User: The target is pyridoxamine 5'-phosphate oxidase from Aureimonas.

Target sequence: MSEDPGPTLSERAPYLKPDDAARALARRLLGESRHAALATVTMPDGQPLATRVALSTLPSGDVVLLLSDLSEHSRALASHPRASLLVGHTAPGDGLRQPRLTLRGHVVRLVPGADEARARARYLARLPEAALYADFADFACYSLTIVDGLLNAGFARAHRLDRADLCRDPSPEMEARESAIIRHMNEDHPDSLSRIIASQRTTDQTNWRIATLDPLGFEALSDTGDLVRIDFAQAVVEPEGYRHAFVRLVKEARTKQARAKP

Starting nanobody, numbered sequentially: QVQLQESGGGLVQAGGSLRLSCAASGSISSDYFLTWYRQAPGKQREWVATMGNDRRIGYASSVEGRFTLSRDNAKNTVYLQMNSLKPEDTAVYYCNLEQSGSEYWGQGTQVTVSS

This is the structural model for those sequences.
């Protein structure tokens, strides 16, 4: 077969195969980031352009952006859909030792309809401050559909990720149930949410609400704007599985908290 | 190790329609993106439309509303339906497949729109 050329870059690179810990770290870096650096390509000269953007995610795990039509990155994307995002915070000093994630993908403008409405709602759920500008006539929703990623997990550990390592496409039935599940958890089980988050994060916050939900987990937002990503133990494949997934998270949180008390 | 074969190009009068096909063979993942580009004589290659394995499709503003992407997953083939063709649409149309950081190109198919 002429389809088996010599070694590819990935076969010769220092990148590790991802394990579950790497996949979880990448999802956490993406889900807990409110902002990213967006790299686009201006045409016709091919000049790279880096800008700051805010972001959310679609139920698949792909990225949602809300961009002004007047921005340079929107004009670039109208002529060239490829882009990259860099997420991950740097502290002063040793930023290159801190975990970060580069995503590569294709950015397209979402047309009016159910997909755009869902994206817009999820953007506002994660970024409520955007309500100040989200309905301006020059703003539009965009999706970045992930092609692949590069995770630098810190200190000499790098992983190349495929889209399947980061994303899980929900069925239409799961998408239809998302809002009801979020509302149920937020209204009827806020103490359970707080317990789950406290078991996995050092935080003084006790008022958490789910902002966004997907088959692999959820993001929660505090009253002070803190954003956390919590993964399910297993991907949810049917809408009924979300209840089991939350029950399992609560059980695991109770077990951890019982062990922490003498 | 991926091969792409475009077909469906030809000569058509302005206002007419053509349907291009891009058939992919070889080691194709379930998570690929297929993009159409075009290049007119003396111009740089420009993006036309992109489809991933999901339900999201993007079009360049110059073709939106006139061109439609569709996909036959069983045949690993993506179609570009081009309606209301204009002389400005005259170009060689290339398909591009991207998966896991690798990129593959077809040889191109000529579309000529006469006035």
């Amino acid at each position: 077969m002429s389809e088996d050329p010599g070694p590819t870059l990935s076969e010769r690179a220092p990148y590790l195969k991802p394990d579950d810990a790497a996949r979880a770290l990448a999802r956490r870096l993406l889900g807990e980031s409110r902002h990213a650096a967006l790299a686009t390509v201006t045409m016709p000269d091919g000049q790279p352009l880096a800008t700051r953007v805010a972001l959310s995610t679609l139920p698949s795990g792909d990225v949602v952006l809300l961009l002004s039509d007047l921005s340079e990155h929107s004009r670039a994307l109208a002529s060239h859909p490829r882009a990259s995002l860099l997420v991950g915070h740097t502290a002063p000093g040793d930023g290159l030792r801190q975990p970060r994630l580069t995503l590569r993908g294709h950015v397209v403008r979402l047309v009016p309809g159910a997909d755009e409405a869902r994206a817009r709602a999820r953007y506002l759920a994660r970024l409520p401050e955007a309500a100040l500008y989200a309905d301006f006539a020059d703003f539009a929703c965009y999706s970045l559909t992930i092609v692949d990623g590069l995770l630098n997990a810190g200190f000499a550990r790098a992983h190349r990720l495929d889209r399947a390592d980061l994303c899980r496409d929900p069925s239409p039935e799961m998408e239809a149930r998302e809002s009801a599940i979020i509302r149920h958890m937020n209204e009827d089980h806020p103490d359970s949410l707080s317990r789950i988050i406290a078991s996995q994060r050092t935080t003084d916050q006790t008022n958490w609400r789910i902002a966004t939900l997907d088959p692999l987990g959820f993001e929660a937002l505090s009253d002070t704007g803190d954003l956390v990503r919590i993964d399910f133990a297993q991907a949810v494949v049917e809408p009924e599985g979300y209840r089991h997934a939350f029950v399992r998270l609560v059980k695991e949180a109770r077990t951890k908290q019982a062990r922490a008390k003498p | 190790q991926v091969q792409l074969q475009e077909s469906g190009g030809g000569l058509v009068q302005a206002g007419g329609s053509l349907r291009l096909s891009c058939a992919a063979s070889g080691s194709i993942s379930s998570d690929y993106f297929l993009t159409w580009y075009r290049q007119a004589p003396g111009k740089q290659r420009e993006w036309v439309a992109t489809m991933g394995n999901d339900r999201r499709i993007g079009y360049a503003s110059s073709v939106e509303g006139r061109f439609t992407l569709s996909r036959d997953n069983a045949k690993n083939t993506v179609y570009l339906q081009m309606n209301s063709l204009k002389p400005e649409d005259t170009a060689v149309y290339y398909c591009n497949l991207e998966q896991s950081g690798s990129e593959y190109w077809g040889q191109g198919t000529q579309v000529t729109v006469s006035s």

Every structure and binding effect discussed here comes from computation, not experiment.

What does E98D do in the nanobody's CDR3?

Model: Predicted binding is weaker, and the mutant has no reliable placement. Glu98 forms a salt bridge with the target's Arg82, hydrogen-bonds to His106 and packs against Val147. Aspartate keeps the charge but is one carbon shorter, probably too short to serve all these partners.

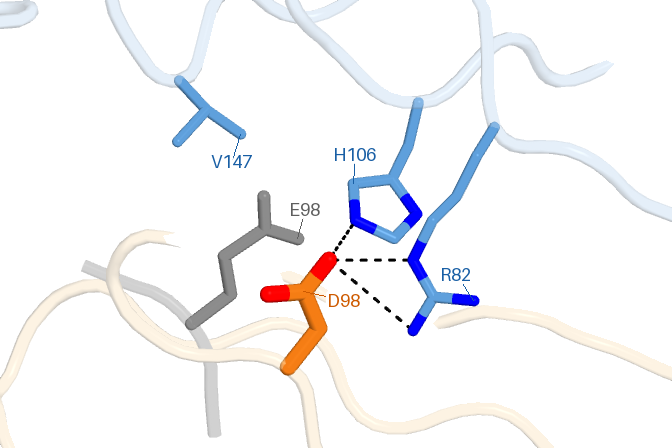
E98D is shown near Arg82, His106 and Val147, with the old side chain gray, the new one orange and target residues blue. Here and below, any dashes link polar atoms that lie close in one sampled model; the description keeps to bonds found in a majority of the models.

User: And the same replacement further along CDR3, E103D?

Model: The prediction is essentially level, so Glu103 stays. Either acid forms a salt bridge with the target's Arg82, suggesting that charge matters more than reach here.

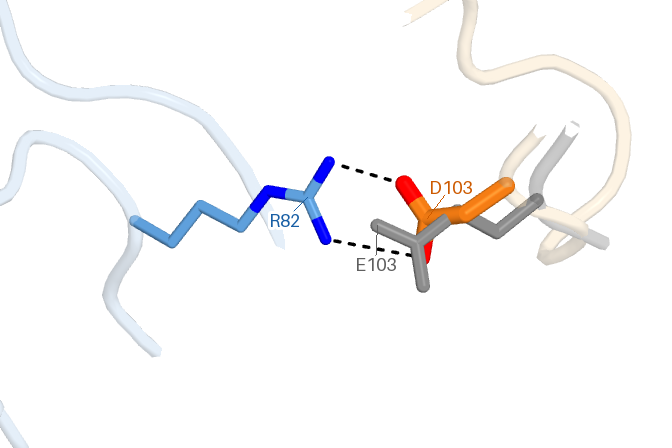
E103D appears beside the target's Arg82.

User: What about G58Q in CDR2?

Model: It comes out behind in the prediction. Gly58 only grazes the target's Val108, and with glutamine the model cannot settle on a complex. There may be little room for a side chain.

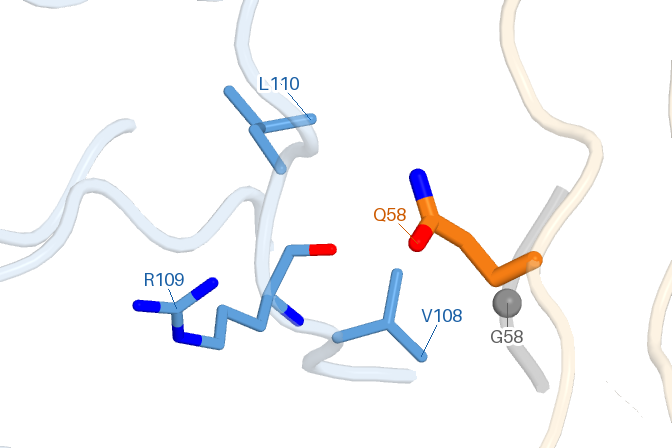
G58Q is drawn with the target's Val108, Arg109 and Leu110.

User: How does S100F fare in CDR3?

Model: This mutant is less likely to bind, by the model, and its position is uncertain. Ser100 lightly touches the target's Val147, Asp148 and Asp162. A bulky, nonpolar ring may fit poorly beside those two acids.

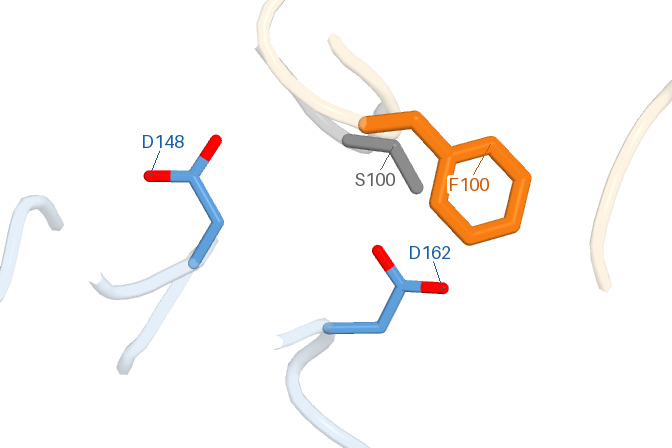
S100F, overlaid on the earlier pose, is shown with the target's Asp148 and Asp162.

User: And S100W?

Model: Predicted binding is again weaker, with no dependable arrangement. Tryptophan can donate a hydrogen bond, as serine can, but is far larger, so bulk is a plausible problem for both aromatics.

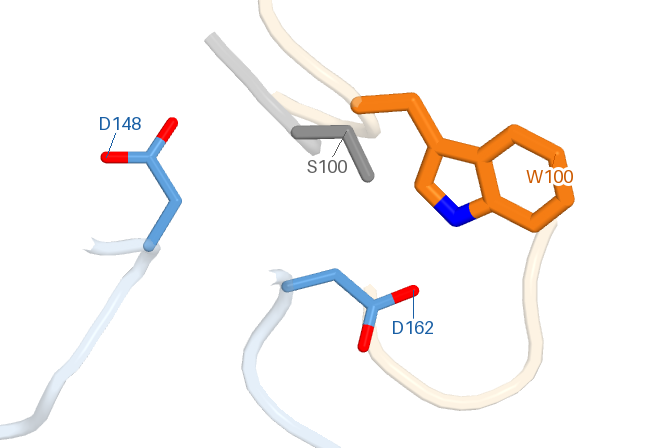
S100W is pictured near the target's Asp148 and Asp162.

User: What happens with G58K?

Model: It falls behind in the prediction and yields no trustworthy complex. Lysine brings length and charge where glycine just brushes the target's Val108. Since neutral glutamine also loses, charge alone is an unlikely explanation.

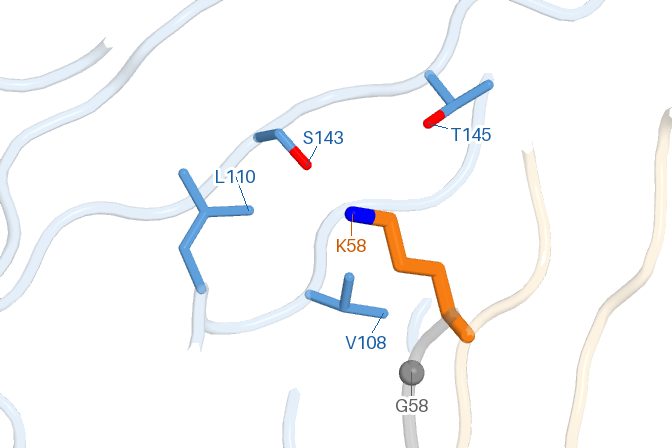
G58K appears with the target's Val108, Leu110, Ser143 and Thr145.

User: What about N53E, also in CDR2?

Model: The model makes it less likely to bind. Asn53 has only a glancing contact with the target's Arg163. An acid might seem a natural partner for arginine, but no convincing pose emerges, and the contacts do not explain why.

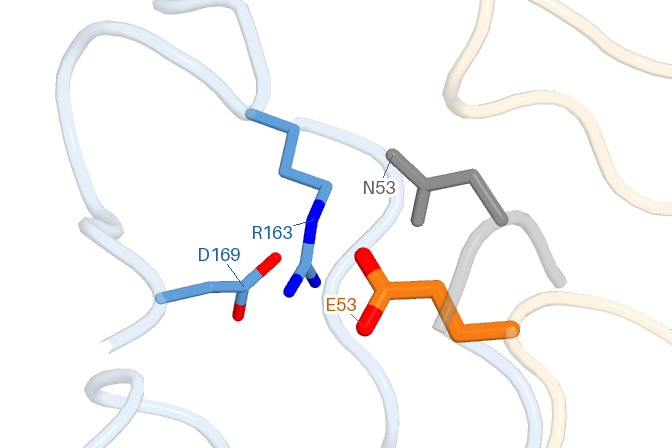
N53E is drawn with the target's Arg163 and Asp169.

User: What does G101L do in CDR3?

Model: Predicted binding is about the same, so Gly101 is retained. Both residues hydrogen-bond to the target's Asp148 through their backbone. Leucine adds packing against Asp148 and Arg160, but extra contact brings no clear benefit here.

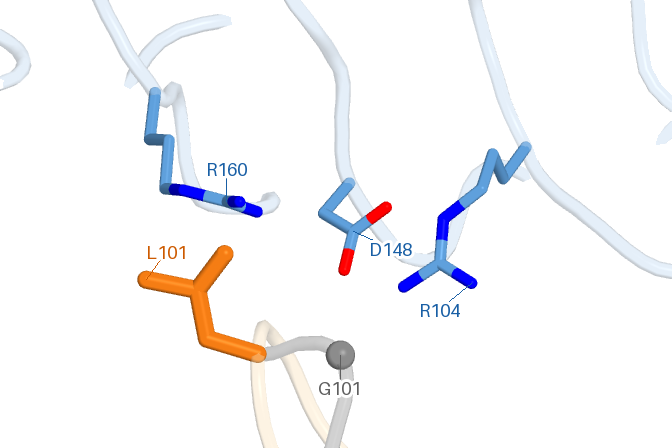
G101L is shown among the target's Arg104, Asp148 and Arg160.

User: And G26N in CDR1?

Model: It comes out behind, with no settled position in the prediction. Gly26 has no consistent contact with the target, so the cause is unclear. The loop may rely on glycine's backbone flexibility.

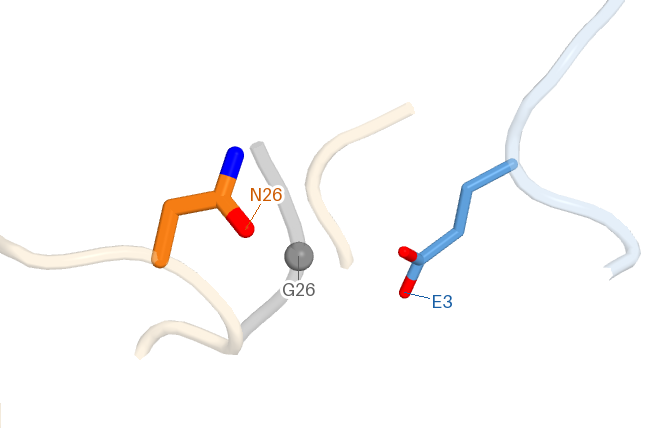
G26N, overlaid on the earlier pose, appears with the target's Glu3.

User: How about R55L in CDR2?

Model: Predicted binding weakens, and the placement becomes unreliable. Arg55 forms a salt bridge with Glu175 on a target helix. Leucine is shorter and uncharged, so it probably removes a useful anchor.

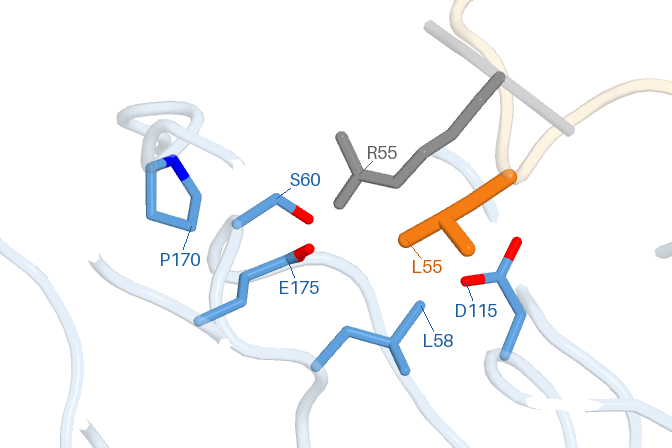
R55L, overlaid on the earlier pose, is drawn with the target's Leu58, Ser60, Asp115, Pro170 and Glu175.

User: What follows from N96P in CDR3?

Model: The mutant is less likely to bind, by the model, which finds no firm pose. Asn96 hydrogen-bonds to the target's Arg82. Proline lacks that polar side chain and constrains the backbone, and either could be responsible.

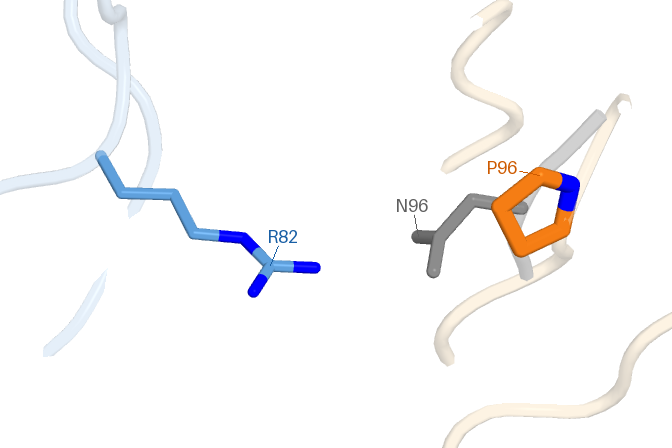
N96P is pictured beside the target's Arg82.

User: What about G58F?

Model: It trails in the prediction, without a credible complex. Even a hydrophobic ring does not suit this spot by the target's Val108. Polar, charged and aromatic replacements all lose, pointing to limited space or a backbone that needs glycine.

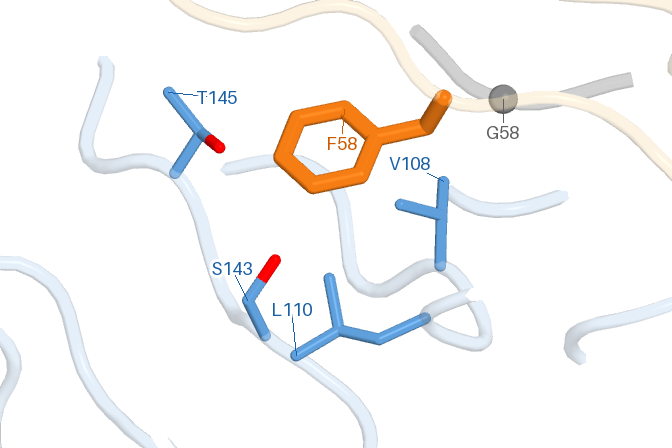
G58F appears with the target's Val108, Leu110, Ser143 and Thr145.

User: And D31T in CDR1?

Model: Predicted binding is weaker, and the docking is uncertain. Asp31 packs against the target's Arg163 and forms a salt bridge with it. Threonine is polar but neutral, so the missing charge is the likely cost.

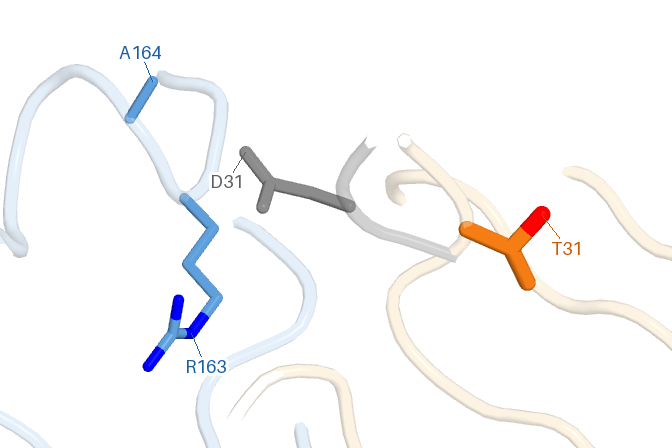
D31T, overlaid on the earlier pose, is shown with the target's Arg163 and Ala164.

User: What does I57K do in CDR2?

Model: It comes out ahead in the prediction and becomes the best design so far. Ile57 skims the target's Val108, while lysine skims both Val108 and Arg109. Elsewhere, the nanobody's Ser100 gains packing against the target's Asp162. Lysine's own faint contacts do not explain the gain, which may be indirect.

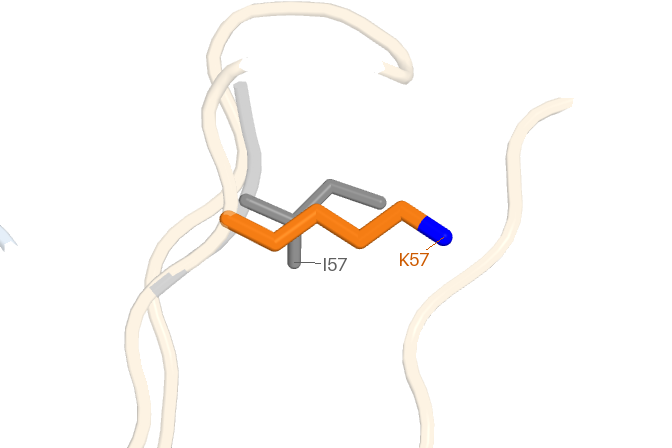
I57K is shown with no target residue close enough to be drawn.

User: With Lys57 in place, how does S100T fare?

Model: Predicted binding is stronger, and Thr100 is carried forward. In this background, Ser100 hydrogen-bonds to and packs against the target's Asp162. Threonine keeps both interactions and also packs against Asp148 and Arg160. Its extra methyl seems to fill a modest space while the hydroxyl stays engaged, something neither aromatic offers.

Meanwhile, the nanobody's Thr50 trades packing for a hydrogen bond with the target's His106, and the nanobody's Glu98 loses its packing against the target's Val147.

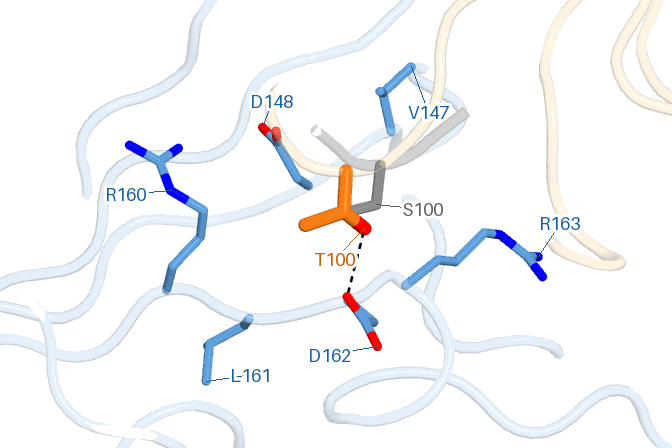
S100T is drawn with the target's Val147, Asp148, Arg160, Leu161, Asp162 and Arg163.

User: What about adding F33M in CDR1?

Model: This mutant is more likely to bind, by the model, making it the best design so far. Like phenylalanine, methionine rests on the target's strand residues His106, Thr145 and Val147. The nanobody's Thr35 and Thr50 now also pack against His106, and its Glu98 regains Val147. A slimmer, flexible side chain may let these neighbors settle closer.

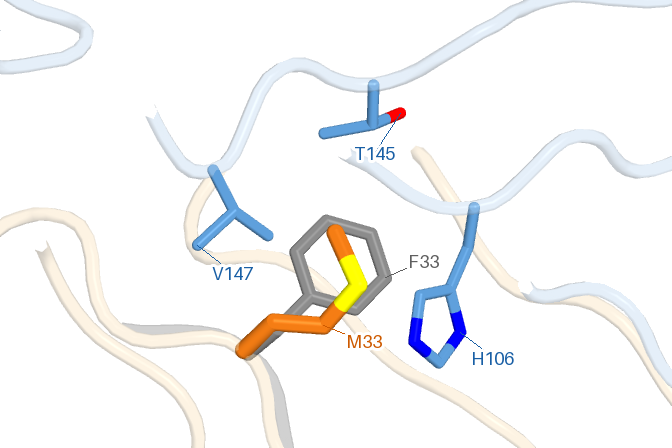
F33M appears against the target's His106, Thr145 and Val147.

User: And T100S on that design?

Model: Predicted binding is weaker, so Thr100 stays. Serine still hydrogen-bonds to and packs against the target's Asp162, but loses the packing against Asp148 and Arg160. The nanobody's Glu98 also loses Val147, although its Arg55 gains packing against the target's Asp115. This supports the idea that threonine's methyl is useful.

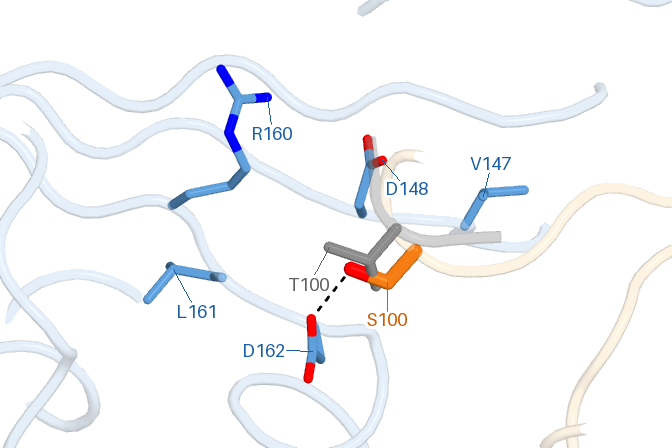
T100S is shown with the target's Val147, Asp148, Arg160, Leu161 and Asp162.

User: Which design is best overall, and what does this target want?

Model: The best carries F33M/I57K/S100T. Its predicted binding is far stronger than that of the starting nanobody, and its interface is modelled with confidence.

Final sequence: QVQLQESGGGLVQAGGSLRLSCAASGSISSDYMLTWYRQAPGKQREWVATMGNDRRKGYASSVEGRFTLSRDNAKNTVYLQMNSLKPEDTAVYYCNLEQTGSEYWGQGTQVTVSS

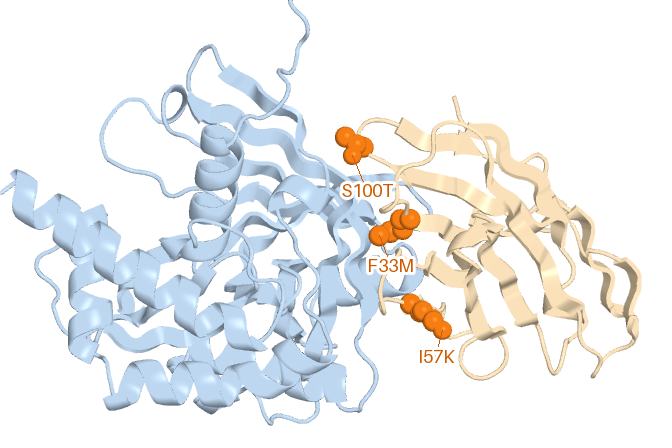
The whole final complex shows the target in pale blue, the nanobody in pale orange and the side chains changed from the start as orange spheres.

The predictions favor close packing on the target's His106, Thr145 and Val147, with flexible methionine at nanobody position 33, supported by Thr35 and Thr50. The nanobody's Arg56 also rests on the target's Thr145, and its Trp47 on Ala78, Ser79 and Pro81, though neither position was varied.

Around that patch, they favor complementary charges. The target's Arg82 pairs with a full-length glutamate at nanobody position 98 and either acid at 103. Its Arg163 pairs with the nanobody's Asp31, and its Asp115 and Glu175 with the nanobody's Arg55. Small, polar threonine suits position 100, beside the target's Asp148, Arg160 and Asp162. Position 101 binds through its backbone and accepts glycine or leucine, while lysine is preferred to isoleucine at 57 for unclear reasons.

In the nanobody, the predictions argue against shortening Glu98, neutralizing Asp31 or Arg55, placing aromatics at 100 or large side chains at 58, and introducing asparagine at 26, glutamate at 53 or proline at 96.